Side-chain changes in a nanobody against a helix-turn-helix regulator

Target, a helix-turn-helix transcriptional regulator from Planococcaceae (possibly one domain of it): MKESLQALLKRKRDLLQLSQQEIADQAGITRQFYGMVECGERKPSVPVAQKLAIVLEVEWTVFFESESNLKLLINKIS

Starting nanobody, numbered sequentially along the chain: QVQLVESGGGLVQAEGSLRLSCLVSGDVSSLDDMGWYRQAPGKQREFVARITRAGVLLYADSVRGRFTISKDNSKKTLYLQMGSLQPEDTAVYYCRLLDGGSYWGQGTQVTVSS

Structure prediction before any mutation:
Amino acid sequence: MKESLQALLKRKRDLLQLSQQEIADQAGITRQFYGMVECGERKPSVPVAQKLAIVLEVEWTVFFESESNLKLLINKIS
Amino acid sequence: QVQLVESGGGLVQAEGSLRLSCLVSGDVSSLDDMGWYRQAPGKQREFVARITRAGVLLYADSVRGRFTISKDNSKKTLYLQMGSLQPEDTAVYYCRLLDGGSYWGQGTQVTVSS
């Protein structure tokens, strides 16, 4: 079964043994905002997604899988 | 089995510098994911700096540009070069190994006087 974004982020946080506060501190955002990203209530900006990707050792595109890469490709071509 | 020992703390005047060291001993496979944290009196422990497994350096906004994290794998030592120190940097500083578990050192006191 394909892993959801929420499950992926929680698993990575657990493997690194980082709290939500620690991830937020390392990414330069609030703990509340990170919590909303982790549970799927908010999408980060691209720069924040790139920082979170470094902190959690994921590809930054996981935060935008439904829209960002296709939209970027279409815009670049058109 | 893994032991982390910090050193290099002390009393320094504002705008001064210190270099902290963290010696890693015991059965450890790598120093690939390590960091520094600090805890001021009456406050919760907070993130300072990290070298990720990929080798990326991360810093808390409050220390960016003033502190530099580095390591020497041959000496099994993590470093924190602290410059432009201010009284609000006063804290016990801890090193942490994230690779293979969460291991903490005992801490070293840094006191910055005005």
């Amino acid at each position: 079964m394909k892993e959801s974004l929420q499950a992926l982020l929680k698993r990575k946080r657990d493997l690194l043994q980082l709290s939500q506060q620690e991830i937020a501190d390392q990414a330069g955002i609030t703990r509340q905002f990170y919590g909303m990203v982790e549970c799927g209530e908010r999408k980060p900006s691209v720069p924040v997604a790139q920082k979170l990707a470094i902190v959690l050792e994921v590809e930054w595109t996981v935060f935008f899988e439904s829209e960002s890469n296709l939209k970027l490709l279409i815009n670049k071509i058109s | 089995q893994v032991q982390l020992v910090e050193s290099g703390g002390g009393l320094v005047q504002a705008e001064g510098s210190l270099r902290l060291s963290c010696l890693v001993s015991g059965d450890v496979s790598s120093l690939d994911d390590m960091g520094w944290y600090r805890q001021a009196p009456g406050k919760q422990r907070e993130f300072v700096a990290r070298i990720t497994r990929a080798g990326v350096l991360l810093y808390a906004d409050s220390v960016r540009g003033r502190f530099t994290i580095s390591k020497d794998n041959s000496k099994k030592t993590l470093y924190l070069q602290m410059g432009s120190l201010q009284p609000e940097d006063t804290a016990v500083y801890y090193c942490r190994l994230l690779d293979g578990g969460s291991y903490w050192g005992q801490g070293t006191q840094v006191t910055v006087s005005s």

All structures and effects on binding described here are computed, and none has been tested by experiment.

Design 1. The starting nanobody is the first baseline, and it receives R53->E and V56->F in CDR2 and L98->I in CDR3. R53 grazes target E57, V56 rests on target I54, and L98 lies against target L18. With these changes, binding is predicted to be comparable, so the baseline stands. E53 makes a backbone hydrogen bond with target E57 but brings a like charge close to it, F56 stays on target I54, and I98 shifts to target L16. Gains and losses may cancel.

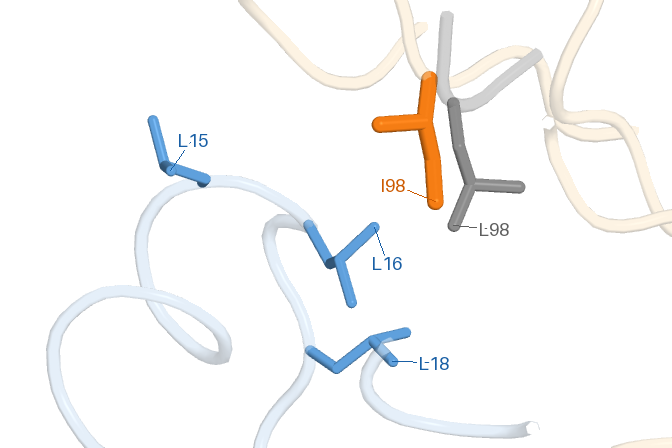
The L98->I change, with the old side chain in gray, the new one in orange, and target L15, L16 and L18 in blue. Each close-up shows one of several predicted models, with close polar atoms joined by dashes; the text counts only contacts that most of the models share.

Design 2. R50->K and R53->A alter CDR2. R50 hydrogen-bonds to target Q26 and the backbone of target V55, while R53 only brushes target E57. The pair is predicted to be strongly affinity-reducing and is set aside. The nanobody cannot be placed reliably on the target, so there are no new contacts to read. Lysine may be unable to bridge the groups that arginine's broad guanidinium reaches, though the alanine could also contribute.

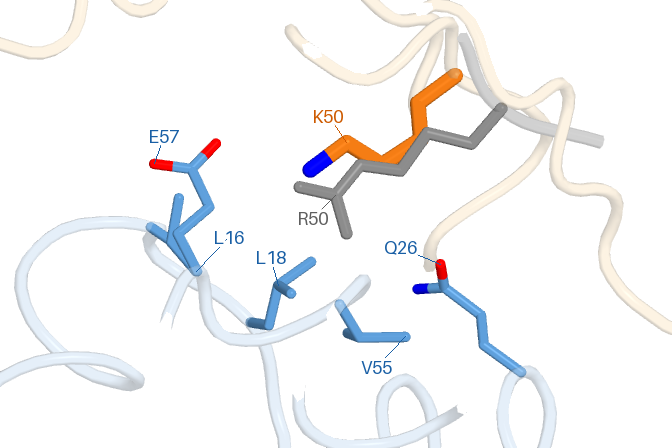
The R50->K change, with target L16, L18, Q26, V55 and E57.

Design 3. L58->M replaces a CDR2 leucine that sits against I54 and V55 on a target helix. Given this change, modeled binding drops, and the baseline keeps leucine. M58 retains those neighbors and also reaches target Q26, so lost contact does not explain the result. A branched leucine may fit this hydrophobic patch better than a flexible methionine.

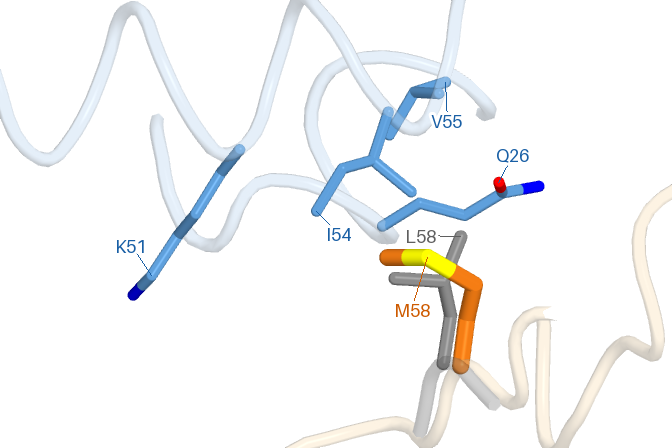
The L58->M change, with target Q26, K51, I54 and V55.

Design 4. V56->Y in CDR2 accompanies S102->A in CDR3. V56 contacts target I54, and S102 lies against target Q17, with which it makes a backbone hydrogen bond. The predicted verdict for binding is improvement, and this design becomes the baseline. Y56 still rests on target I54, and A102 stays against target Q17 without the hydrogen bond. The ring may cover the isoleucine more fully, or alanine may sit more comfortably by the glutamine, but neither change can be credited alone.

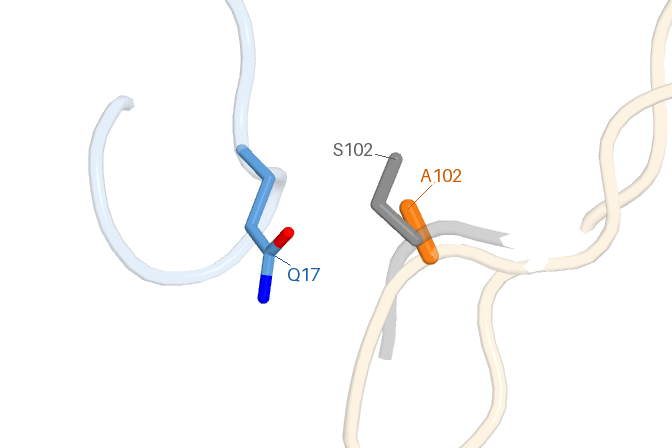
The S102->A change beside target Q17.

Design 5. Y56->V and A102->S restore the starting residues, and L98->I is added. In the baseline, Y56 meets target I54, A102 meets target Q17, and L98 now leans on target L16. Relative to that baseline, computed binding deteriorates, and the changes are discarded. V56 and I98 keep the same partners, S102 scarcely reaches target Q17, and binder L58 gains contact with target Q26. Undoing the previously favorable pair is the simplest explanation, although isoleucine may play a part.

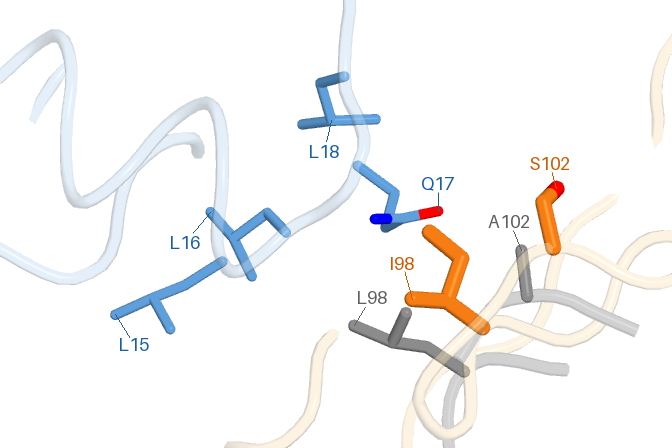
The L98->I and A102->S changes, with target L15, L16, Q17 and L18.

Design 6. R96->K and L98->G both fall in CDR3. R96 hydrogen-bonds to the backbone of target L16 and Q17, where a helix gives way to a loop, and L98 contacts target L16. If these changes are made, binding is expected to be far poorer, so the baseline holds. K96 bonds to the backbone of target Q17 and forms a salt bridge with target E22, which also gains a hydrogen bond from binder Y37. G98 has no lasting contact. The new polar contacts apparently do not repay the lost hold on target L16.

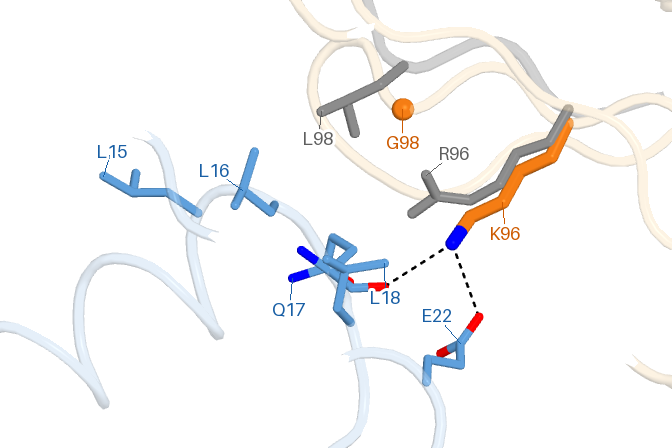
The R96->K and L98->G changes, with target L15 through L18 and E22.

Design 7. V28->F in CDR1 is paired with T52->A in CDR2. V28 has no consistent contact with the target, and T52 just skims target I54. The prediction marks this pair as strongly affinity-reducing, and it is not retained. Neither new residue engages the target steadily, and binder R96 loses its hydrogen bond to the backbone of target Q17. An indirect shift in the loops is possible, but the local contacts do not explain so large a loss.

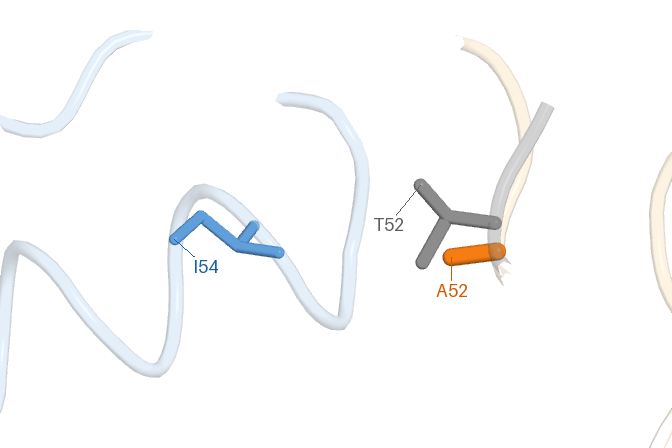
The T52->A change near target I54.

Design 8. A54->G in CDR2 comes with R96->K. A54 makes no persistent target contact, whereas R96 bonds to the backbone of target L16 and Q17. Predicted binding drops, leaving the baseline in place. G54 remains unengaged, and K96 keeps the bond to target Q17 but not to L16. Binder Y37 gains a hydrogen bond to target E22, and binder L98 gains contact with target Q17. The lost backbone bond may outweigh these gains, or glycine may loosen CDR2.

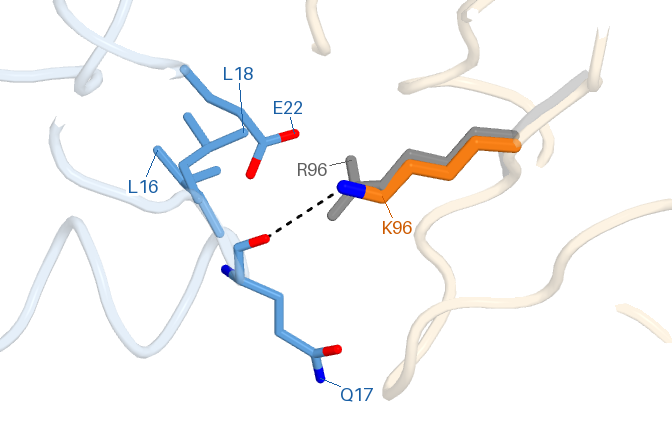
The R96->K change, with target L16, Q17, L18 and E22.

Design 9. R53->Y, R96->E and L98->G are made together. In this baseline R53 forms a salt bridge with target E57, R96 bonds to the backbone of target L16 and Q17, and L98 rests on target L16. The computed verdict for binding is severe impairment, and the baseline is unchanged. No dependable arrangement of the complex emerges. Tyrosine cannot form the salt bridge, glutamate cannot donate to backbone carbonyls, and glycine has no side chain to bury, so the damage may be shared.

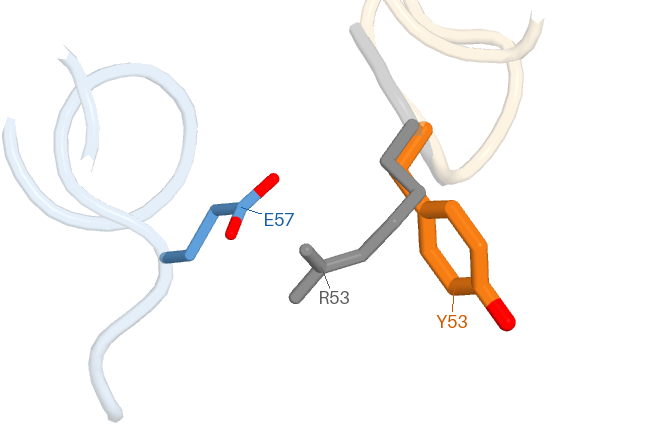
The R53->Y change near target E57, with the variant overlaid on the baseline's pose.

Design 10. G101->P and A102->V change neighbors in CDR3. G101 lightly touches target Q17, and A102 sits against it. Relative to the baseline, modeled binding deteriorates, and neither change is kept. P101 and V102 meet target Q17 much as their predecessors do, but binder L98 loses contact with target L16. Proline and a beta-branched valine both restrict the backbone and may bend the loop unfavorably.

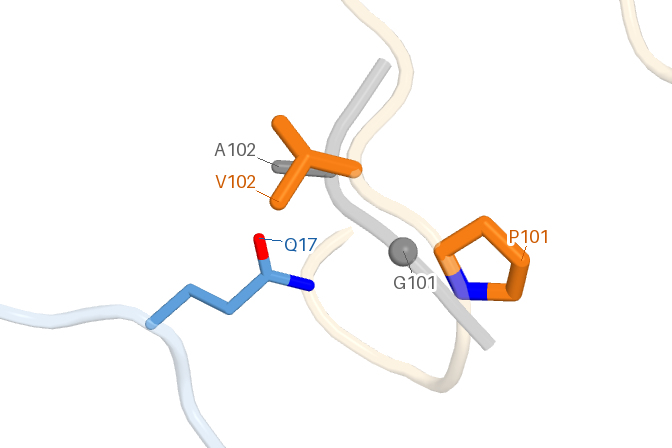
The G101->P and A102->V changes beside target Q17.

Design 11. G101->K alone replaces the CDR3 glycine that grazes target Q17. With this change, binding is predicted to be better, and K101 joins Y56 and A102 in the baseline. The lysine also only grazes target Q17, so direct contact does not account for the gain. Its positive charge or its effect on the loop's conformation may help.

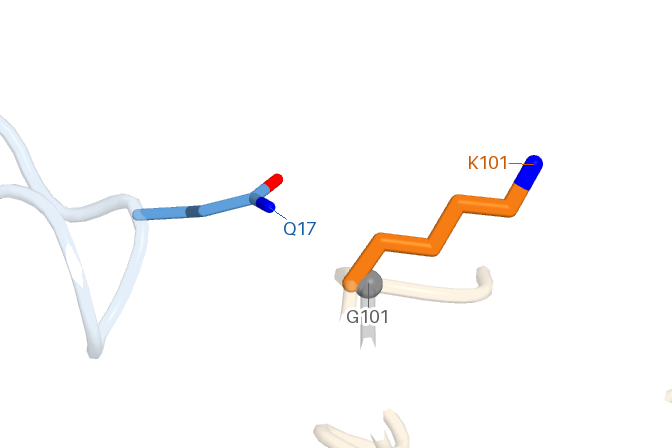
The G101->K change beside target Q17.

Design 12. L58->M is applied to the new baseline, where L58 nestles against target K51, I54 and V55. The change is computed to be strongly affinity-reducing, and leucine stays. M58 keeps only target I54, and binder Y37 loses a hydrogen bond to target Q26. Together with design 3, this suggests that leucine's shape matters here beyond its hydrophobicity.

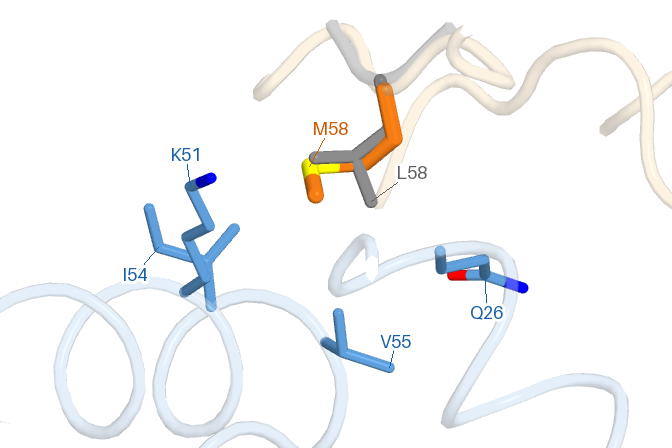
The L58->M change among target Q26, K51, I54 and V55.

Design 13. T52->W and R53->Y put aromatic rings side by side in CDR2. T52 has only glancing contact with target I54, while R53 lies along target E57 and forms a salt bridge with it. Given these changes, predicted binding drops steeply, and the baseline stands. The nanobody's position on the target becomes uncertain. Loss of the charge pair and crowding by tryptophan are both plausible causes.

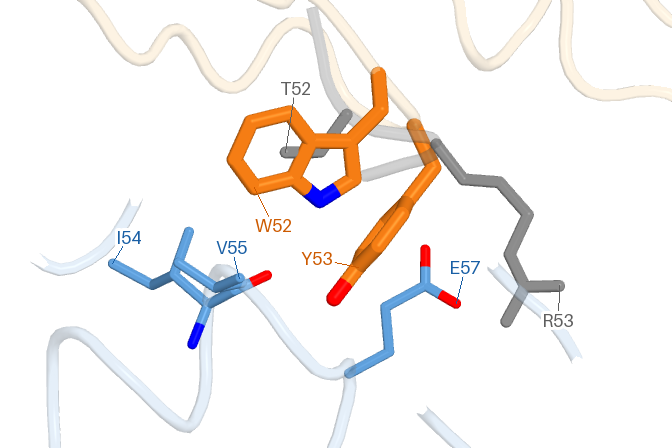
The T52->W and R53->Y changes, overlaid on the baseline's pose, with target I54, V55 and E57.

Design 14. S29->F, A54->G and R96->K span the three CDRs. S29 and A54 have no stable target contacts, while R96 bonds to the backbone of target L16 and Q17 and leans on target L18. The expected verdict for binding is impairment, and the set is dropped. F29 stays unengaged, G54 brushes target E57, and K96 retains only the bond to target Q17. Binder Y37 gains a hydrogen bond to target E22. Binder L98 picks up contact with target Q17, but A102 loses the backbone hydrogen bond it makes with that glutamine in this baseline. As in design 8, a looser hold on the target's loop may be responsible.

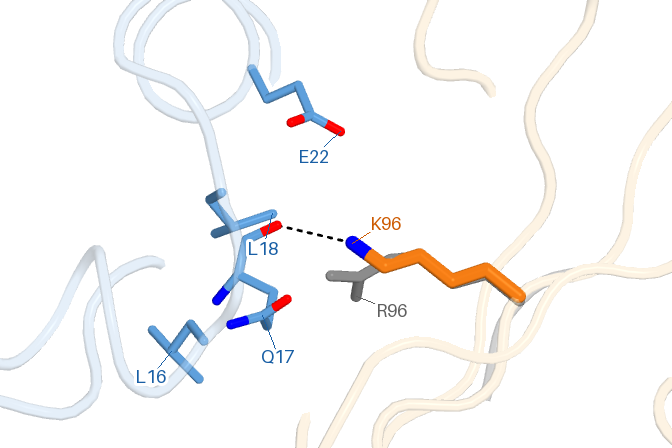
The R96->K change alongside target L16, Q17, L18 and E22.

Design 15. L98->G, on its own, removes the CDR3 side chain that rests on target L16. Against the baseline, predicted binding deteriorates sharply, so L98 is retained. G98 makes no sustained contact, and binder A102 loses its backbone hydrogen bond with target Q17. In this setting the leucine appears both to supply hydrophobic contact and to steady the rest of CDR3.

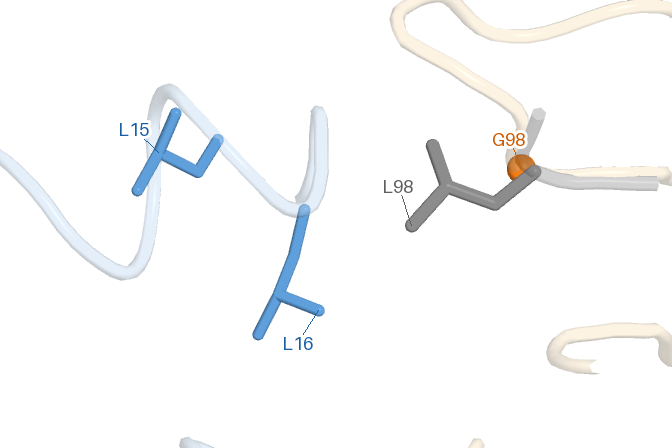
The L98->G change, with target L15 and L16.

Design 16. L58->M is combined with R96->K. L58 contacts target K51, I54 and V55, and R96 bonds to the backbone of target L16 and Q17 while touching target L18. If both changes are made, binding is expected to be far poorer, and the baseline carries on. M58 now meets only target Q26, and K96 keeps only the bond to target Q17. Hydrogen bonds from binder Y37 to target Q26 and from binder A102 to target Q17 also disappear. The CDR2 and CDR3 sides of the interface seem to loosen together.

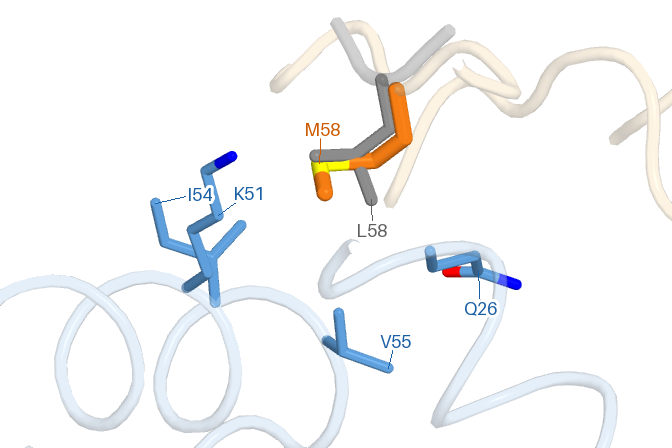
The L58->M change, shown with target Q26, K51, I54 and V55.

Design 17. T52->A, R96->K and L98->G are introduced together. T52 skims target I54, R96 bonds to the backbone of target L16 and Q17 and contacts target L18, and L98 rests on target L16. The combination is predicted to be affinity-enhancing and becomes the baseline. A52 still skims target I54, K96 bonds to the backbone of target L16 and lies against target L18, and G98 has no lasting contact. In the binder's framework, Y37 gains contact with target L18, while R45 gains a hydrogen bond to the backbone of target Q17 and a salt bridge with target E22. Binder L58 loses target K51, and binder A102 loses its backbone bond with target Q17. A trimmer CDR3 may let the framework take over part of the hold on the target's loop. The same CDR3 pair fares far worse in design 6, which lacks A52 and K101, so its effect appears to depend on one or both of them.

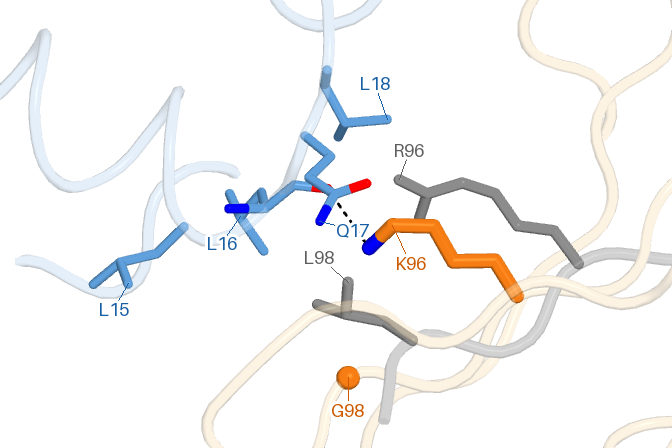
The R96->K and L98->G changes, with target L15, L16, Q17 and L18.

Design 17 is the best overall, carrying T52->A, V56->Y, R96->K, L98->G, G101->K and S102->A. It is predicted to bind far better than the starting nanobody, and its interface is modeled with confidence.

Its sequence is: QVQLVESGGGLVQAEGSLRLSCLVSGDVSSLDDMGWYRQAPGKQREFVARIARAGYLLYADSVRGRFTISKDNSKKTLYLQMGSLQPEDTAVYYCKLGDGKAYWGQGTQVTVSS

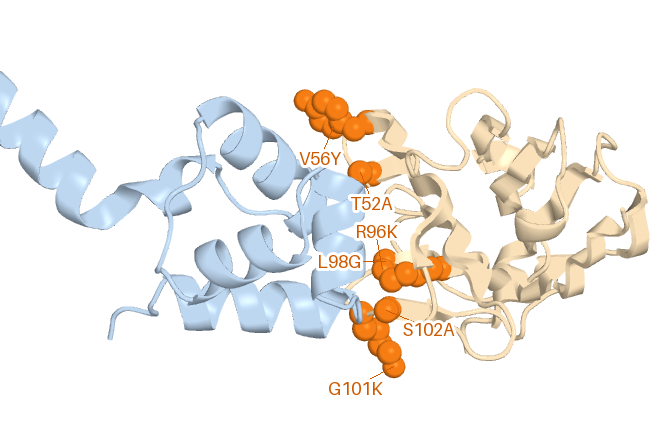
The whole final complex, with the target in pale blue, the binder in pale orange, and side chains that differ from the start as orange spheres.

The predictions favor a binder that engages three parts of this target. At the stretch from target L16 to L18, they favor hydrogen-bond donors for the backbone and nonpolar surface for the leucines. In the best design, binder K96 and R45 bond to that backbone, Y37 and W104 cover target L18, and A102 and W104 meet target Q17. Along the helix bearing target E22, D25 and Q26, binder Y37 and F47 supply aromatic surface, R45 pairs with target E22, and Y37 and R50 hydrogen-bond to target Q26. Around target I54, V55 and E57, binder Y56 covers the isoleucine, R50 bonds to the valine's backbone, and R50 and R53 offer positive charge to the glutamate.

The predictions also prefer lysine to glycine at binder position 101 and leucine to methionine at 58, although neither position is a main contact in the final complex. They disfavor the combinations that remove R53 while also altering R50, enlarging T52 or placing an acid at 96, as well as proline with valine at 101 and 102. Lysine at 96 and glycine at 98 are favored only together, alongside A52 and K101, where the framework makes up contacts. In the other settings tried, the predictions favor keeping arginine and leucine there.